# A nanobody against an MmcQ/YjbR family protein

A phenylalanine on a loop was the most distinctive residue of this site, with five side chains of the starting nanobody gathered around it. It belonged to the target, an MmcQ/YjbR family DNA-binding protein from a Candidatus Bathyarchaeota archaeon. All structures and outcomes here came from computer prediction, with nothing measured in an assay.

Target sequence: MKTTTKKAKLIKIDPRFERVAADYTGDPSVKRGRMFSSENVLSVNGKIFAMLNKGRFVLKLPKERVDQLVSQRLGLNWGPGPRRLMKEWVAIESTKPSWVELAREAYEFVKEPRS

Starting nanobody: QVQLQESGGGLVQAGGSLRLSCAASERTSSFNSMGWFRQGPGKEREFAAAIVLQLDGTYYADSVKGRFTISRDNDKNTVYLQMNSLKPDDTAVYYCAALPLGHFAYDGSAKDFSYWGQGTQVTVSS

This is the structural model for those sequences.
């Protein structure tokens, strides 16, 4: 039995991420792709705002919003390693919040130019 | 044009260490990713290590995992590859590569990277 070559962006589908991504298919500033251990990545103007990283839904949000989500036990601070937690990144650990709505918050936060 | 300049290659005995540097002509914030590829004698260019700069995330080929460490110094627009426990099979030309913002490196394929350095030779003797 031969091994099937997997395509980079469609190896495993998460229906909730598909719903998030669908909101942006008509936005030319938004790109969707895959990067190393992140199976799905959404960027706006080159800046990542949402992704699936090792099966977790990860978003870039203002620090205050990240802190709120963590305090409500809806997510955890996220970083590229266990000792490198980042202030403006959160991994969502609950099914209660809408991924679609959180991704919209992240998109709006990230698309603004920052000096 | 973006320019990448590697340095730090050389001859080293097996078990030794080297640190490669890649200085970029632009700020590292202009890139999504920077990384290192290598090409041994008679072999195809293969992925060794990368850093996704937006996430500060590091990624390694299985053959170097645990022995090589990629890092960066944004003030110097430079990424480094610390190579420890070197083996003769690590002998290769090492190339720095970079990918601008708005582009993705799906699985570390060389085709995904836009900018390349000229390479620096690493030779590991037994």
């Amino acid at each position: 039995m031969k091994t099937t070559t997997k395509k980079a962006k469609l190896i495993k589908i998460d229906p909730r991420f598909e719903r998030v991504a669908a909101d942006y298919t008509g936005d030319p500033s938004v790109k969707r792709g895959r990067m190393f251990s992140s199976e799905n990545v959404l960027s706006v103007n080159g800046k990542i705002f949402a992704m699936l990283n090792k099966g977790r839904f990860v978003l870039k949000l203002p620090k205050e919003r990240v802190d709120q989500l963590v305090s409500q036990r809806l997510g955890l601070n996220w970083g590229p390693g266990p000792r490198r937690l980042m202030k403006e990144w959160v991994a969502i650990e609950s099914t209660k919040p809408s991924w679609v709505e959180l991704a919209r918050e992240a998109y709006e936060f990230v698309k603004e130019p920052r000096s | 044009q973006v320019q990448l300049q590697e340095s730090g290659g050389g001859l080293v005995q097996a078990g030794g260490s080297l640190r490669l540097s890649c200085a970029a002509s632009e700020r590292t914030s202009s890139f999504n990713s920077m990384g290192w590829f290598r090409q041994g004698p008679g072999k195809e260019r293969e992925f060794a290590a990368a850093i996704v700069l937006q996430l500060d995330g590091t990624y390694y080929a299985d053959s170097v995992k645990g022995r090589f460490t990629i890092s960066r110094d944004n003030d110097k627009n430079t990424v480094y590859l610390q190579m420890n426990s070197l083996k003769p099979d690590d002998t290769a030309v090492y190339y720095c590569a970079a990918l601008p913002l708005g582009h993705f490196a799906y699985d570390g394929s060389a085709k995904d990277f836009s900018y390349w350095g000229q390479g620096t030779q690493v030779t590991v003797s037994s």

Residues are numbered sequentially along each chain, not by an antibody scheme. The phenylalanine was target F36, and its partners were binder F47 in the framework, V52 and Y59 in CDR2, and A105 and Y106 in CDR3. Each mutant was compared with the parent sequence, meaning the best design up to that point.

## 1. L55P

Proline replaced binder L55, a CDR2 residue resting on target I48, M51, W78 and W89. The mutant was predicted to bind far worse, and no reliable complex emerged. Proline probably covered too little of this hydrophobic patch and may have distorted the loop.

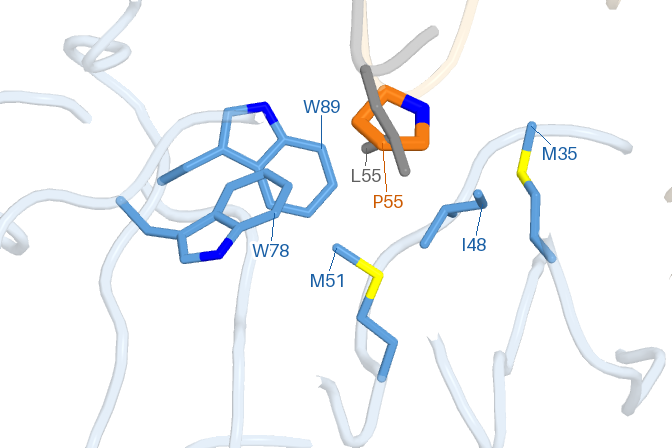
L55P, with the old side chain gray, the new one orange, and target M35, I48, M51, W78 and W89 blue. Here and below, any dashes link polar atoms that lie close in one sampled model; a bond that most other predictions lack is treated as absent in the text.

## 2. V52F

Binder V52, which touched target M35 and F36, became phenylalanine. Predicted binding was much worse. The ring met target M35 and I48 but not F36, while binder L55 lost target I48 and binder Y106 lost its backbone hydrogen bond to target F36. The extra bulk probably displaced its neighbours.

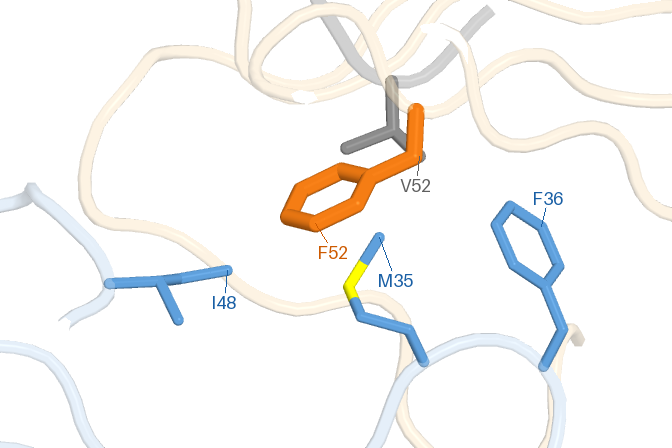
V52F beside target M35, F36 and I48.

## 3. L55M

Methionine took the place of binder L55 against target I48, M51, W78 and W89. This mutant was predicted to bind worse. Methionine kept all those partners except I48, and binder F104 lost target K31. A flexible chain may have filled the patch less firmly than branched leucine.

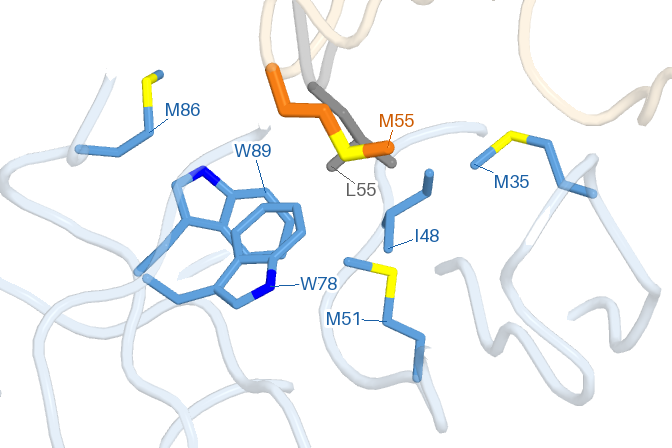
L55M with target I48, M51, W78 and W89.

## 4. F104M

In CDR3, binder F104 lay across target K31, G33, M35 and V41 before becoming methionine. The prediction was for worse binding. M104 retained all but K31, and binder F113 reached target F36, but hydrogen bonds from binder G102 to target K31 and binder Y106 to target F36 disappeared. The flat ring had probably helped position CDR3.

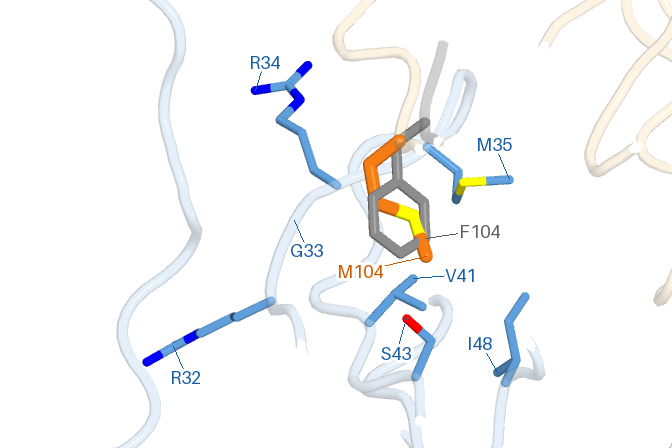
F104M near target G33, M35 and V41.

## 5. A105T

Binder A105, a small side chain against target F36, became threonine. The mutant was predicted to bind better and became the parent sequence. T105 still touched only F36, so no new partner explained the gain. Its slightly larger, branched side chain may have fitted more snugly.

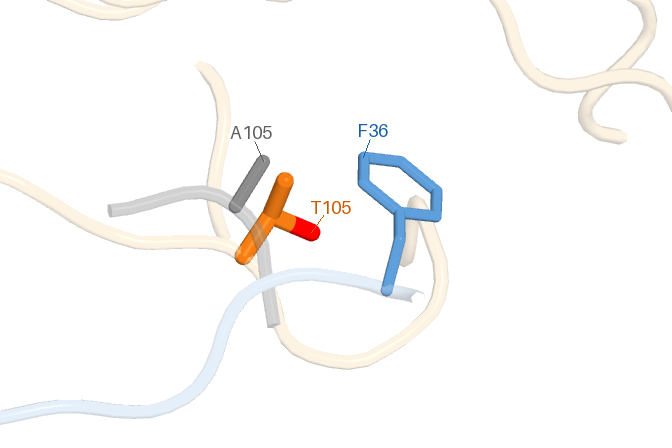
A105T next to target F36.

## 6. Q54N

Asparagine replaced binder Q54 in CDR2, which had hydrogen-bonded to the backbone of target G46 and I48 and leaned on K47 and I48. Modelled binding was far worse, and the nanobody could not be placed with confidence. Asparagine carries the same amide on a chain one carbon shorter, probably too short to reach that backbone.

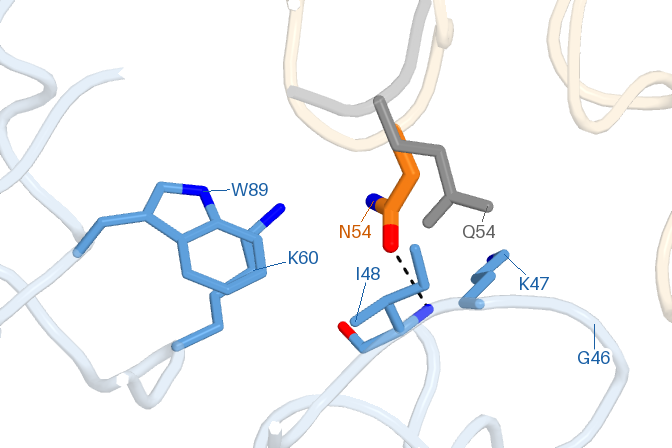
Q54N with target G46, K47 and I48.

## 7. Y106R

Binder Y106 became arginine. In the parent sequence, it had touched and hydrogen-bonded to target R34 and shared a backbone hydrogen bond with target F36. Predicted to bind better, this mutant was carried forward. R106 kept the backbone bond and lay against R34, bringing two positive charges close. Arginines can stack despite their charge, but these contacts did not explain the improvement.

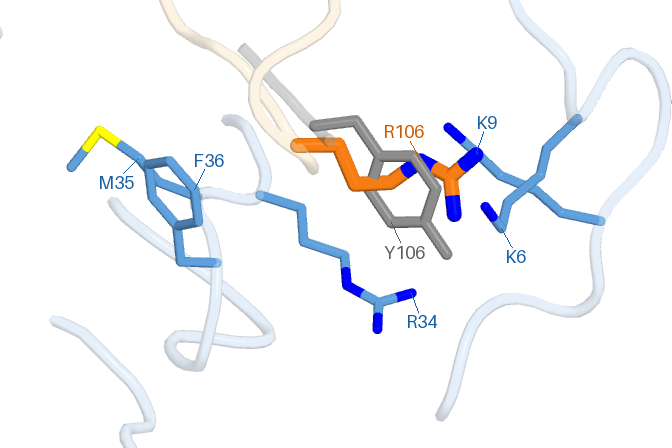
Y106R alongside target R34, M35 and F36.

## 8. L55A

Binder L55, still on target I48, M51, W78 and W89, was changed to alanine. The result was predicted to bind much worse, with no dependable bound arrangement. A lone methyl group probably left most of the hydrophobic patch uncovered.

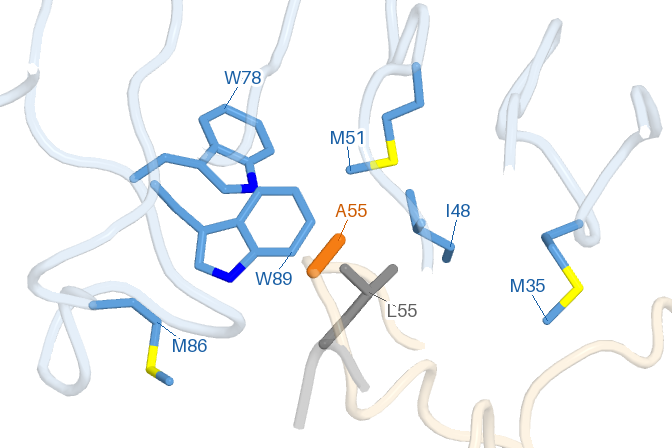
L55A among target I48, M51, W78 and W89.

## 9. F104L

Leucine replaced binder F104, whose target partners were now K31, R32, G33, M35 and V41. Binding was computed to be far worse. Leucine kept the same partners and binder A50 gained target F36, but binder R106 lost both target R34 and the backbone bond to F36. Hydrophobicity alone apparently could not substitute for the ring's shape in seating the loop.

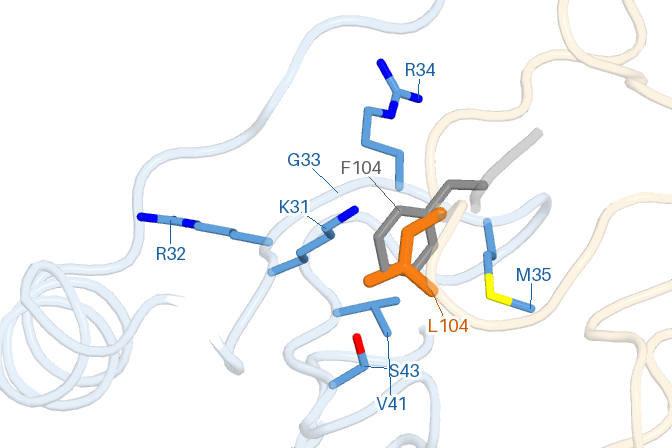
F104L against target K31, R32, G33, M35 and V41.

## 10. L55Y

Tyrosine was placed at binder position 55, where leucine contacted target I48, M51, W78 and W89. This mutant was predicted to bind better and became the parent sequence, now A105T/Y106R/L55Y.

Y55 kept all but I48. Binder Q54 gained target W89, and binder T105 gained target M35 and a backbone hydrogen bond with F36. Hydrogen bonds from binder Q54 to target G46 and binder Y59 to target S37 were lost. A rigid ring probably suited the two tryptophans, although the changes elsewhere may also have contributed.

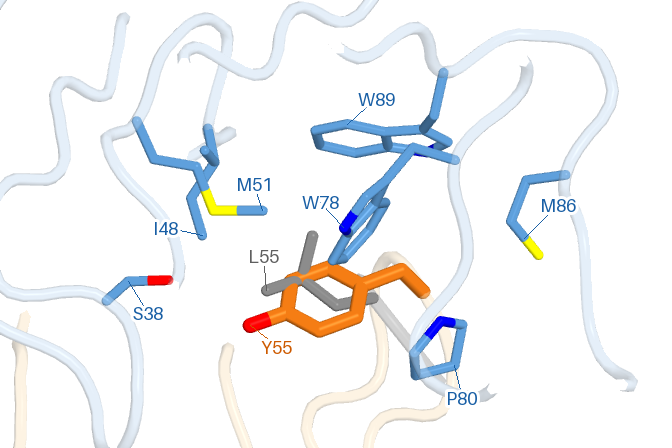
L55Y with target M51, W78 and W89.

## 11. D56S

Binder D56 in CDR2, which only grazed target P80 and R84, became serine. Predicted binding was about the same, and the parent sequence was retained. Serine made equally faint contacts, suggesting that the aspartate's charge had gained little from the nearby arginine.

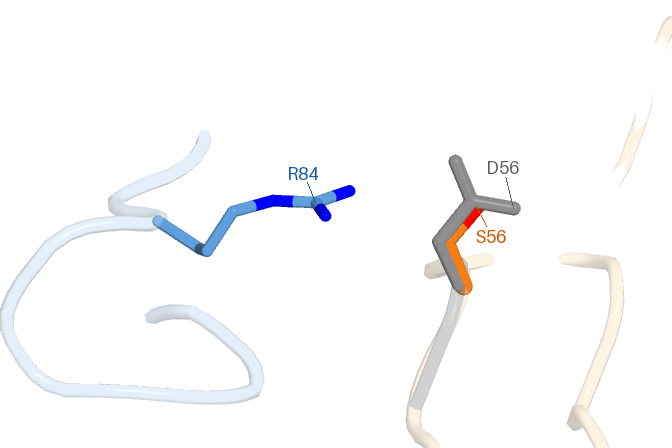
D56S near target R84.

## 12. Y55W

Tryptophan replaced binder Y55 on target M51, W78 and W89. The mutant was predicted to bind about equally well, so tyrosine stayed. W55 added target I48, and binder F104 added target S43 and I48. Either ring seemed sufficient for this patch, with further contacts bringing no clear benefit.

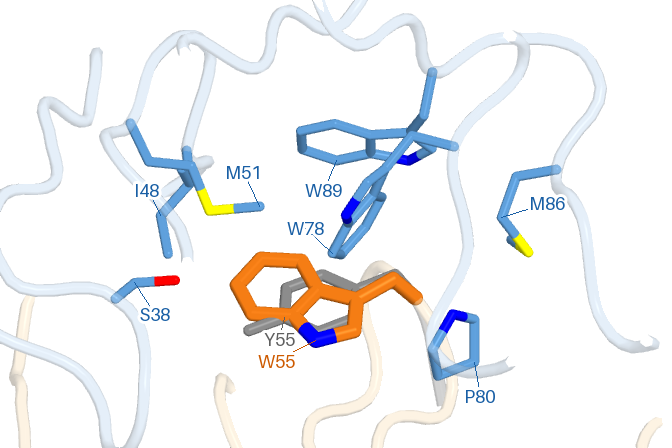
Y55W among target I48, M51, W78 and W89.

## 13. G102R

Binder G102 in CDR3, by now just brushing target K31 and G46, became arginine. Far worse binding was predicted. R102 reached target N45, but binder T105 and R106 both lost their backbone bonds to target F36, and R106 left target R34. The loop may have needed glycine's small size or backbone freedom.

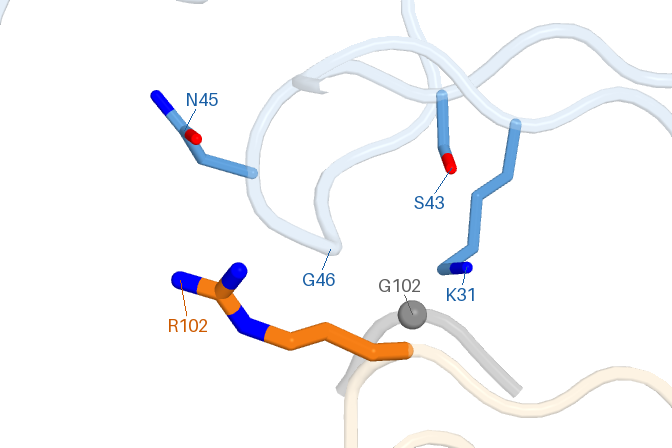
G102R beside target K31, S43, N45 and G46.

## 14. T105L

Leucine replaced binder T105, which touched target M35 and F36 and bonded to the F36 backbone. The mutant was predicted to bind worse. L105 kept both interactions with F36 but lost M35. Binder F104 gained target S43, while binder N32 and V52 lost target M35 and F36, respectively. Since threonine had also outperformed alanine, the space probably suited an intermediate size.

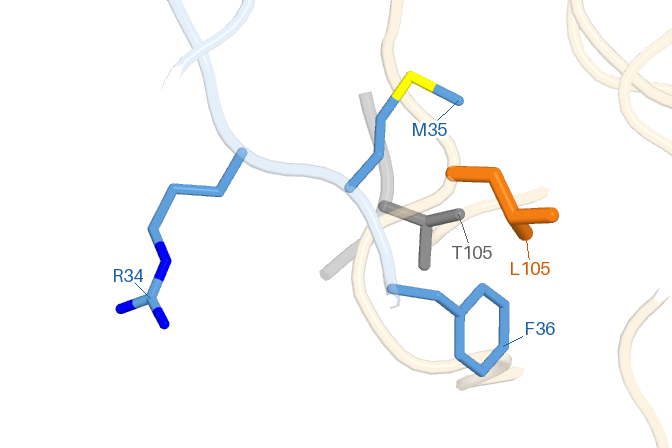
T105L with target R34, M35 and F36.

## 15. Y55M

Binder Y55, set against target M51, W78 and W89, became methionine. Predicted binding worsened. The same partners remained, but binder T105 lost its backbone bond to target F36. As in the comparison with leucine, methionine's flexibility may have given less support.

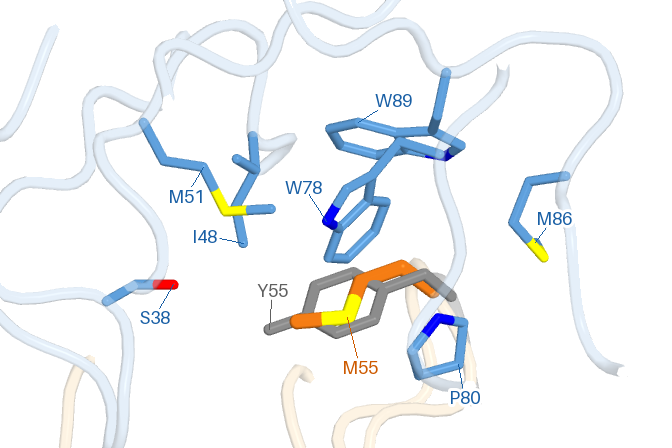
Y55M near target M51, W78 and W89.

## 16. S29R

Arginine replaced binder S29, a CDR1 residue in marginal contact with target K47. Expected binding hardly changed, and the replacement was not kept. R29 found no consistent target partner and probably remained in solvent.

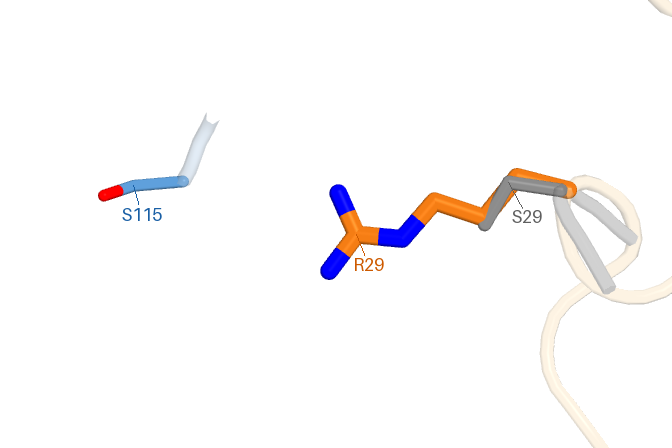
S29R with target S115.

## 17. L101N

Binder L101 in CDR3, lying on target G46 and K47, became asparagine. The mutant was predicted to bind about as well as the parent sequence, which stayed in place. N101 touched only G46, while binder G102 gained a backbone hydrogen bond to that residue. The new bond may have offset the lost packing.

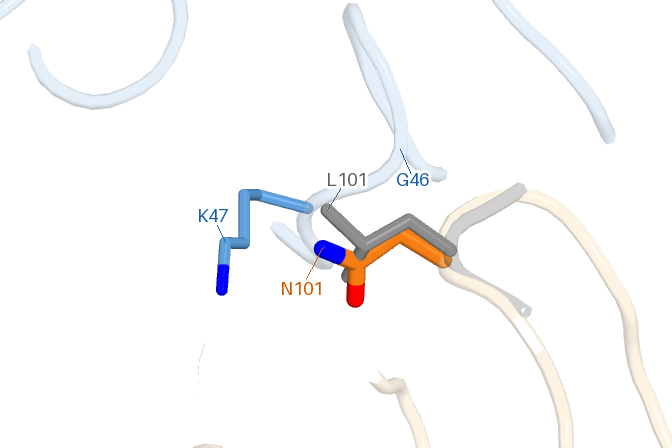
L101N next to target G46 and K47.

## 18. F104P

Proline replaced binder F104 over target K31, R32, G33, M35 and V41. This mutant was predicted to bind far worse. P104 merely skimmed target G33, M35 and S43. Binder T105 lost its packing and backbone bond with target F36, and binder L101 lost target K47. Removing the aromatic face while constraining the backbone probably unseated CDR3.

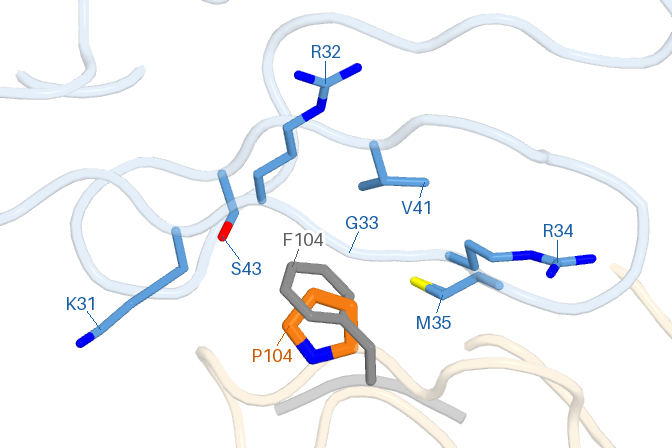
F104P with target G33, M35, V41 and S43.

## What the predictions favored

The best design was L55Y/A105T/Y106R. It was predicted to bind far better than the starting nanobody, with a confidently modelled interface.

Final sequence: QVQLQESGGGLVQAGGSLRLSCAASERTSSFNSMGWFRQGPGKEREFAAAIVLQYDGTYYADSVKGRFTISRDNDKNTVYLQMNSLKPDDTAVYYCAALPLGHFTRDGSAKDFSYWGQGTQVTVSS

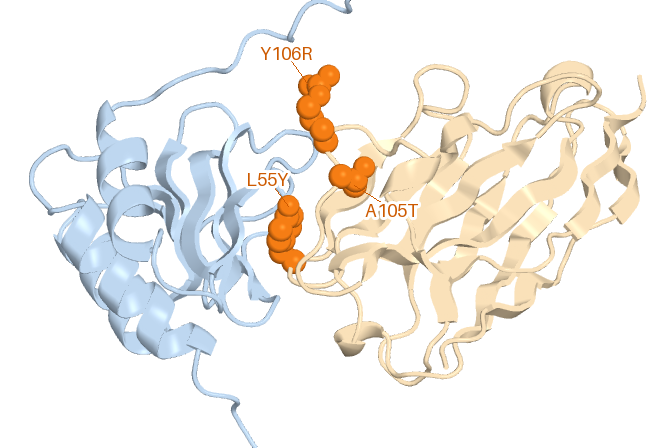
The final complex, with the target pale blue, the binder pale orange, and the side chains changed by L55Y/A105T/Y106R as orange spheres.

The predictions favored a close enclosure of target F36 by binder F47, A50, V52, Y59 and T105, with backbone hydrogen bonds from binder T105 and R106. Compact, branched side chains suited binder positions 52 and 105. Arginine was preferred to tyrosine at 106, for unclear reasons.

Around that centre, they favored phenylalanine at binder 104 over the target strand containing G33, glutamine at binder 54 to reach the target I48 backbone, and tyrosine or tryptophan at binder 55 against target M51, W78 and W89. Binder positions 29, 56 and 101 each tolerated the one replacement tried.

The binder changes to avoid, according to these predictions, were a bulky side chain at 52, 102 or 105, a shorter amide at 54, alanine, proline or methionine at 55, and loss of the aromatic ring at 104. Many of these also cost a backbone bond to target F36 from another binder residue, so the predictions favored side chains that fitted their own patch while leaving that pairing intact.